# Changing an antibody Fv against a Bacteroidota ferredoxin

The target is ferredoxin from Bacteroidota, possibly a single domain of it.

Target sequence: MIHITVEDRTGSVETIEIPEDINLSLMEVLKASEYNILATCGGMALCATCHVEVLSGMERLHEASDDELNMLDTLPDADENSRLACQIRLNEQLDGLHIKIKGSLD

Starting Fv, numbered sequentially along each chain: VH: QVQLVQSGAEVKKPGSSVKVSCKASGYTFTYYSINWVRQAPGQGLEYLGIINNYTGEANYNEKFKGRVTITADKSTSTAYMELSSLRSEDTAVYYCARSWLIVTPKGGGLDVWGQGTMVTVSS VL: DVVMTQSPLSLPVTLGQPASISCRSSQSLLNILGRNKLYWFQQRPGQSPRRLIYQASNLDSGVPDRFSGSGSGTDFTLKISRVEAEDVGVYYCMQDIQFPYTFGQGTKLEIK

In silico complex, binder last:
Amino acid sequence: MIHITVEDRTGSVETIEIPEDINLSLMEVLKASEYNILATCGGMALCATCHVEVLSGMERLHEASDDELNMLDTLPDADENSRLACQIRLNEQLDGLHIKIKGSLD
Amino acid sequence: QVQLVQSGAEVKKPGSSVKVSCKASGYTFTYYSINWVRQAPGQGLEYLGIINNYTGEANYNEKFKGRVTITADKSTSTAYMELSSLRSEDTAVYYCARSWLIVTPKGGGLDVWGQGTMVTVSS
Amino acid sequence: DVVMTQSPLSLPVTLGQPASISCRSSQSLLNILGRNKLYWFQQRPGQSPRRLIYQASNLDSGVPDRFSGSGSGTDFTLKISRVEAEDVGVYYCMQDIQFPYTFGQGTKLEIK
């Protein structure tokens, strides 16, 4: 099991447990866990609705692509800890990742 | 709304096979598992096995290993349980029930159940 | 396998009185996050099981608040504060800490 801690928009902080053998992106994990996230891009790094802030564990993530960085640059609330959840694929190295949901609902 | 609808009652002869379907609606099928549980008349609940609807991987209670096969069809959001080499003691109501693949504080196992499928094995 | 033992197996109760059902597991049901992987189900006569309680103490949506769950580790209790006629049925505990998942024997609740 991979354990990820998620802070939602209400400030609720919960740890979720993800099987290692499912090949989901962090965006899909958040949707499958019924967190309120639009993810209108359907998994492409072309929209901001899957914006998350990485509160701890950034060093375990692969570097953001130029396309992801360009999208993040359009977001007024993005910072050096911002990622797009659709660009983060879950694996066992991500155990202990802590994120906050940021993406727009409208 | 979340719903599991099972196939209708079956009457089978010993030594034959039965295949029960469980059609899911109202949620994303591949984000969940389907469990199979049976209940012989007047008896308690007995766990058969589970399928991960994302990977297609099934796991079986060792009591039924070799006789039970669990599958899922993502395109129809339907899980199936097939029990072979039927005996009279396999007479039971067979239930499907869903579990979350991702365990959250609010979620977990067997939160939604199908209506049950009566399988009667008699000569 | 994890053995789940319920007591009592038969529970006659006077309408309006409290009821208590015990479930004991052969090993701890606590996972590494401190969650008890224990569930309670109600099966009314002629119906499918319905989940009442998840993770030992959390009430499912639509379940009356006269139901409560407690316990941790190996000892768990389901309580009904005031039994009503609609509460007749069989109650099962279940664990999902270890495959295969296992149920208790069931407790048949009846109005006497």

Every structure and outcome here reflects a computer prediction of the interface, and none comes from an experiment.

## VH tryptophan 100 to proline

VH Trp100, in CDR-H3, rests against the target's Ser33 and Glu34. With proline in its place, the design comes out ahead in the prediction and becomes the working design. Pro100 makes no lasting target contact, so the gain may come from its ring restricting the loop to a favorable shape.

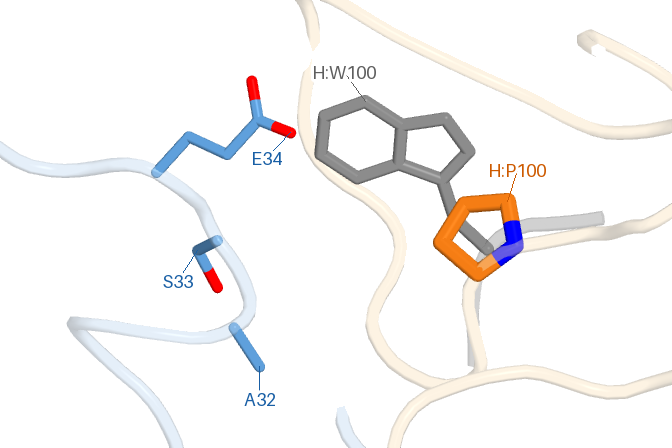
VH tryptophan 100 (gray) to proline (orange), with the target's Ala32, Ser33 and Glu34 in blue. Only one of the repeated predictions is pictured each time, with dashes for its possible hydrogen bonds; the description keeps to bonds found in a majority of the models.

## VH tyrosine 31 to tryptophan

In CDR-H1, VH Tyr31 touches Ala32 on a target helix. The prediction puts tryptophan ahead, and the change is kept. Trp31 retains Ala32 and adds the target's Leu24 and Lys31, probably because its larger ring covers more nonpolar surface, including the carbon chain of the lysine.

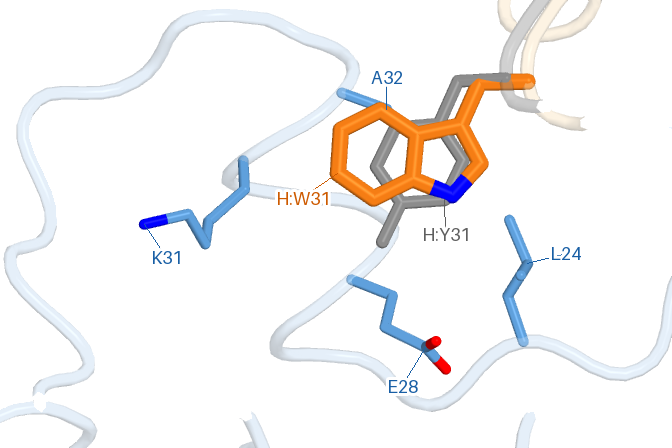
VH tyrosine 31 to tryptophan, with target Leu24, Glu28, Lys31 and Ala32.

## VH lysine 106 to histidine

VH Lys106 of CDR-H3 only grazes the target's Glu14. The histidine design comes out about level, so lysine stays. His106 lies against Glu14 and hydrogen-bonds to it, but this may merely make up for losing a positive charge near the carboxylate.

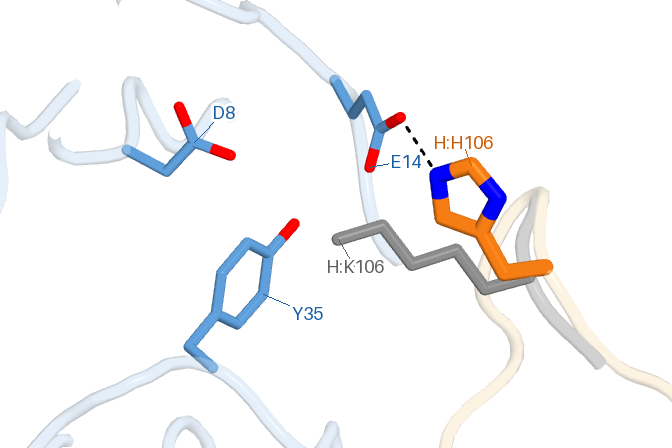
VH lysine 106 to histidine, with target Asp8, Glu14 and Tyr35.

## VH proline 105 to glutamate

The neighboring VH Pro105 sits against target Glu14. Changing it to glutamate makes little difference to the prediction, and the working design keeps proline. Glu105 preserves the contact and adds a backbone hydrogen bond, while VL Arg35 gains a salt bridge to Glu14. Repulsion between the two glutamates plausibly cancels these gains.

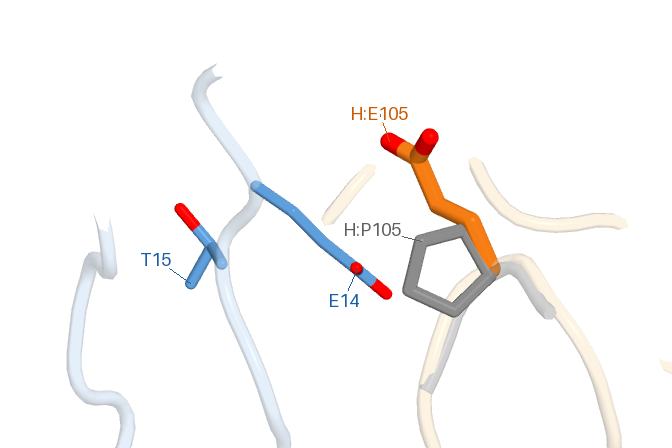
VH proline 105 to glutamate, with target Glu14 and Thr15.

## VH lysine 106 to valine

Valine now replaces VH Lys106, with its glancing contact to target Glu14. This design falls behind and is set aside. Val106 has no regular partner on the target. Since histidine is tolerated, the position seems to prefer a polar side chain able to reach Glu14.

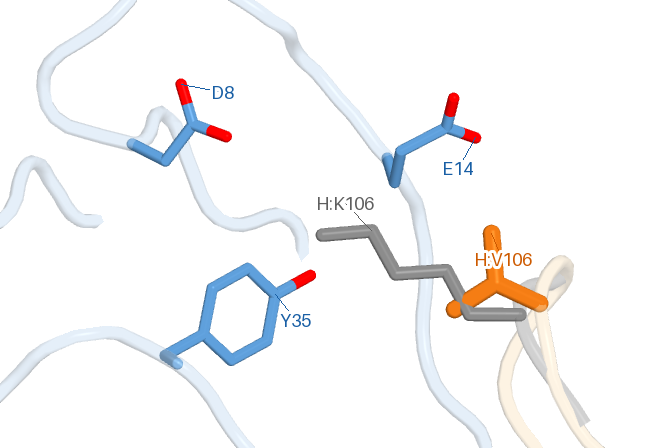
VH lysine 106 to valine, with target Asp8, Glu14 and Tyr35.

## VL isoleucine 32 to leucine

VL Ile32, in CDR-L1, brushes the target's His3. Its isomer leucine finishes roughly even with the working design and is not adopted. Leu32 holds no consistent contact, which suggests that the light touch on His3 contributes little.

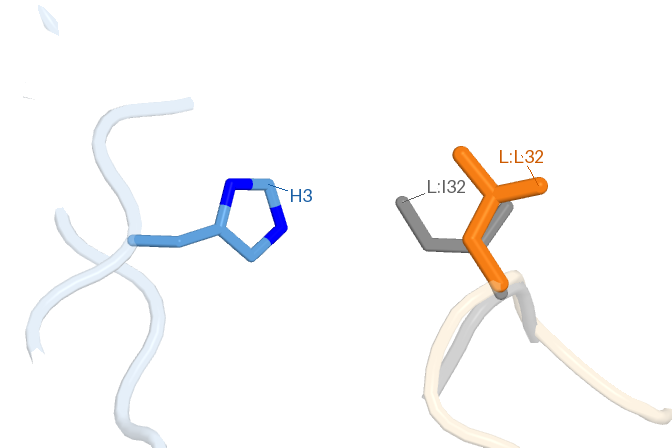
VL isoleucine 32 to leucine, with target His3.

## VH leucine 101 to tryptophan

VH Leu101 of CDR-H3 makes faint contact with target Glu17, Pro19 and Ile22. Tryptophan here comes out far behind in the prediction, and leucine remains. Trp101 presses on target Pro19, Ile22 and Leu24, but CDR-H2 loses ground: VH Tyr54 stops packing against target Asn23, and VH Thr55 and Glu57 part from target Asp21. The bulky ring probably wedges that loop away from the target.

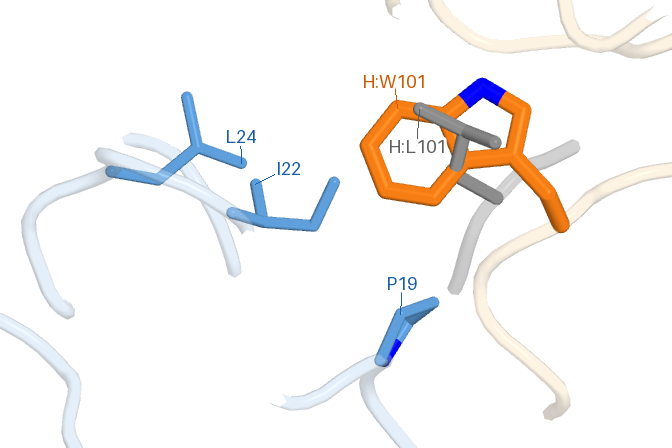
VH leucine 101 to tryptophan, with target Pro19, Ile22 and Leu24.

## VH valine 103 to glutamine

VH Val103, in CDR-H3, lies against Glu17 on a target strand, and their backbones are hydrogen-bonded. Glutamine moves the design ahead and is carried forward. Gln103 makes the same contacts, so they do not explain the gain. A polar side chain may simply suit the surroundings of a glutamate better.

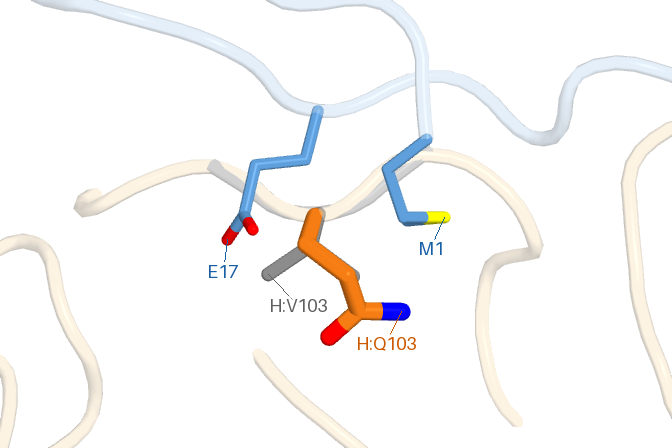
VH valine 103 to glutamine, with target Met1 and Glu17.

## VH tryptophan 31 to aspartate, VH glutamine 103 to tryptophan, VL arginine 35 to asparagine

In the working design, VH Trp31 covers target Leu24, Glu28, Lys31 and Ala32, and VH Gln103 pairs with the backbone of target Glu17. VL Arg35, in CDR-L1, forms a salt bridge to Glu17 and a hydrogen bond to the backbone of target Thr15.

Changed together, they leave the design far behind, and none of the changes is kept. The prediction cannot place this Fv reliably on the target, so its contacts are unknown. Losing both an aromatic surface and a complementary charge is a plausible cause, but no single change can be blamed.

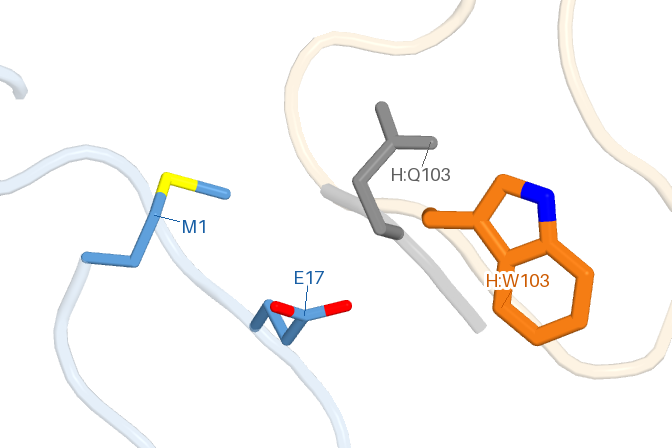
VH glutamine 103 to tryptophan, overlaid on the earlier design's pose, with target Met1 and Glu17.

## VH tyrosine 54 to phenylalanine

VH Tyr54 of CDR-H2 lies along the target loop at Ile22, Asn23 and Leu24, hydrogen-bonding to the Asn23 backbone. Phenylalanine comes out about even, and tyrosine is retained. Phe54 loses the hydrogen bond but keeps the packing, so the ring appears to matter more than the hydroxyl.

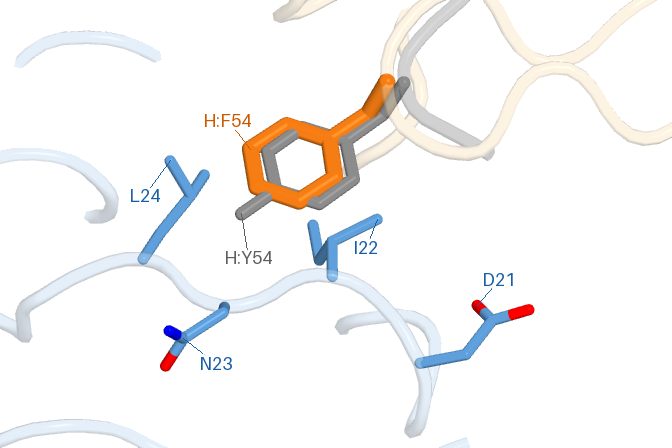
VH tyrosine 54 to phenylalanine, with target Asp21, Ile22, Asn23 and Leu24.

## VH glutamine 103 to valine, VL leucine 33 to valine, VL asparagine 36 to threonine

VH Gln103 contacts target Glu17. In CDR-L1, VL Leu33 rests on target His3, Thr15 and Glu17, while VL Asn36 has no persistent target contact. The combined changes come out behind and are dropped.

VH Val103 keeps its backbone bond and packing, VL Val33 loses Thr15, and VL Thr36 remains unengaged. Valine has already trailed glutamine at VH 103, and the shorter side chain at VL 33 may add to the cost, but this design cannot separate the effects.

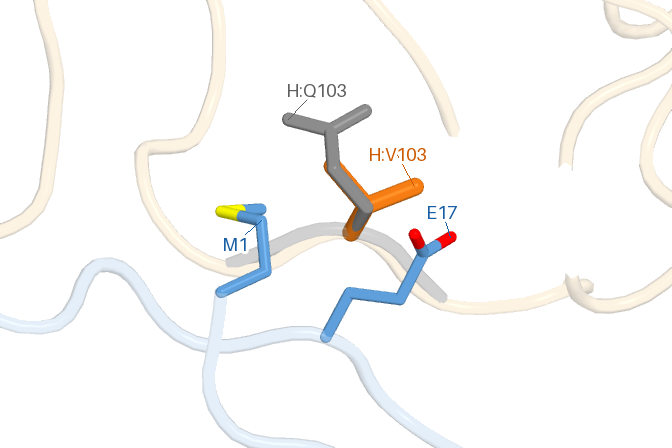
VH glutamine 103 to valine, with target Met1 and Glu17.

## VH glutamate 57 to lysine, VH glutamine 103 to lysine, VL arginine 35 to tryptophan

VH Glu57, in CDR-H2, sits near the like-charged target Asp21. VH Gln103 and VL Arg35 both engage target Glu17, and the arginine also bonds to target Thr15. With all three changed, the prediction is about level, and the working design stands.

VH Lys57 finds no stable partner, and VH Lys103 keeps only the backbone bond. VL Trp35 trades the polar bonds for packing against Thr15 and Glu17. Elsewhere, VL Leu33 loses Glu17, while VH Lys106 settles against target Glu14 in a salt bridge. Gains and losses may balance.

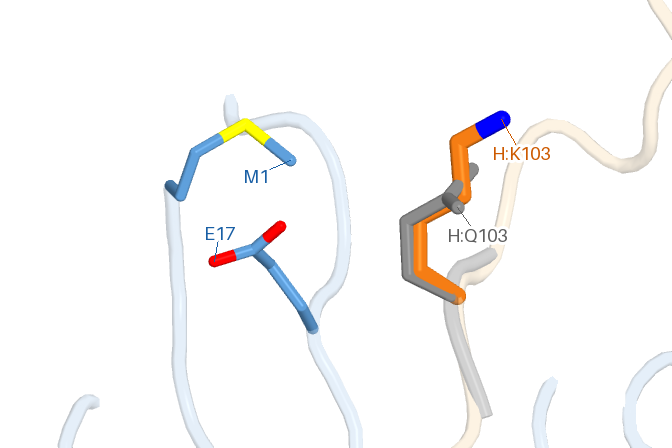
VH glutamine 103 to lysine, with target Met1 and Glu17.

## VH tryptophan 31 to tyrosine

VH Trp31 spans target Leu24, Glu28, Lys31 and Ala32. Restoring tyrosine puts the design behind, so tryptophan stays. Tyr31 reaches only Leu24 and Ala32, supporting the idea that this patch rewards a broader ring.

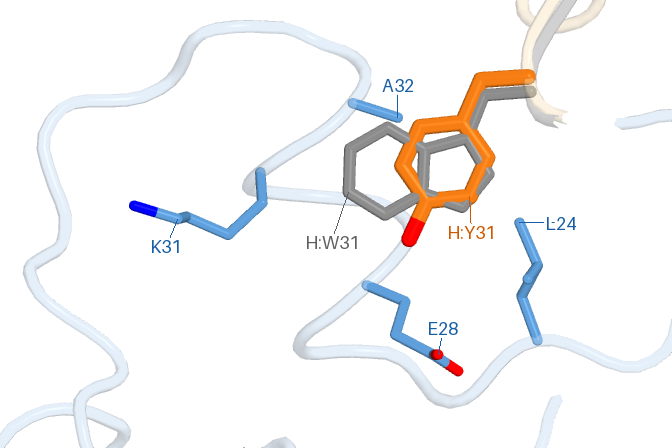
VH tryptophan 31 to tyrosine, with target Leu24, Glu28, Lys31 and Ala32.

## VH glutamate 57 to methionine

Methionine replaces VH Glu57, removing a negative charge beside target Asp21. The design comes out neither ahead nor behind, and glutamate remains. Met57 only skims Asp21. The original repulsion is perhaps weak, as it can be when water screens the charges.

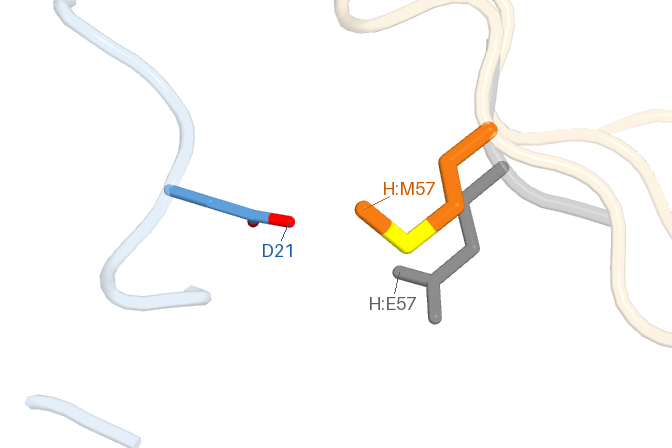
VH glutamate 57 to methionine, with target Asp21.

## VH alanine 58 to threonine, VH glycine 107 to leucine, VL isoleucine 32 to serine

Neither VH Ala58 in CDR-H2 nor VH Gly107 in CDR-H3 keeps contact with the target, and VL Ile32 just brushes target His3. This design comes out ahead in the prediction, and all three changes enter the working design.

VH Leu107 leans on target Ser33 and Glu34, the residues once touched by VH Trp100. VH Thr58 remains unengaged, and VL Ser32 grazes target His3 and Glu17. The leucine's packing is a plausible contributor, although none of these changes is tested alone.

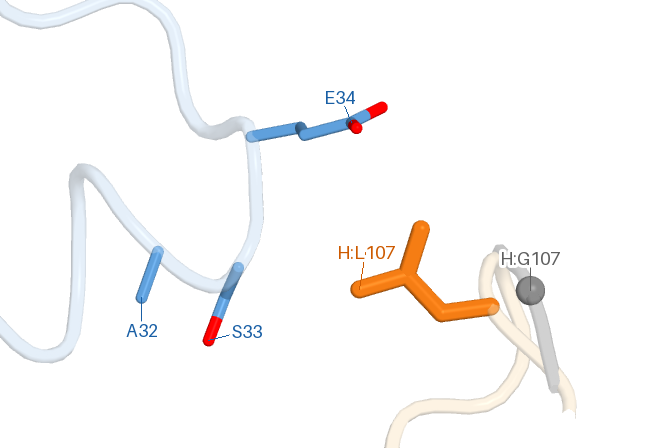
VH glycine 107 to leucine, with target Ala32, Ser33 and Glu34.

## What the predictions favor

This last working design is the best overall, far ahead of the start and with a confidently predicted interface. It carries VH Trp31, Thr58, Pro100, Gln103 and Leu107, together with VL Ser32.

Final Fv: VH: QVQLVQSGAEVKKPGSSVKVSCKASGYTFTWYSINWVRQAPGQGLEYLGIINNYTGETNYNEKFKGRVTITADKSTSTAYMELSSLRSEDTAVYYCARSPLIQTPKLGGLDVWGQGTMVTVSS VL: DVVMTQSPLSLPVTLGQPASISCRSSQSLLNSLGRNKLYWFQQRPGQSPRRLIYQASNLDSGVPDRFSGSGSGTDFTLKISRVEAEDVGVYYCMQDIQFPYTFGQGTKLEIK

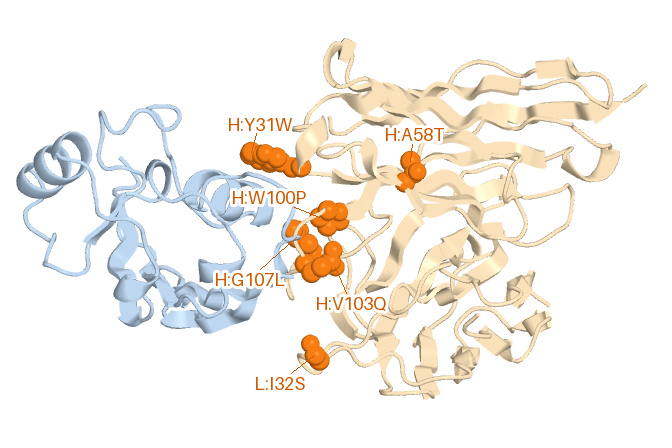
The final complex, with the target in pale blue, the Fv in pale orange and the side chains that differ from the start as orange spheres.

On the target's helix and adjoining loop, the predictions favor aromatic side chains: tryptophan at VH 31, and tyrosine or phenylalanine at VH 54. In CDR-H3 they favor proline at 100, leucine over tryptophan at 101, glutamine at 103 with its backbone paired to target Glu17, and lysine or histidine at 106. VH Leu107 is supported only in combination with VH Thr58 and VL Ser32.

The modelled interface also rests on VH Ile102, against the nonpolar target residues Ile16, Ile18 and Val29, and VH Thr104, against target Ile16 and Ser33, though neither is varied. VL Asn31, Leu33 and Arg35 meet target Glu17 with a hydrogen bond, packing and a positive charge, respectively.

The predictions argue against a bulky ring at VH 101, valine at VH 106, and the combination of VH Asp31, VH Trp103 and VL Asn35. Added contacts alone do not ensure a predicted gain, especially when they cost a neighboring loop its own.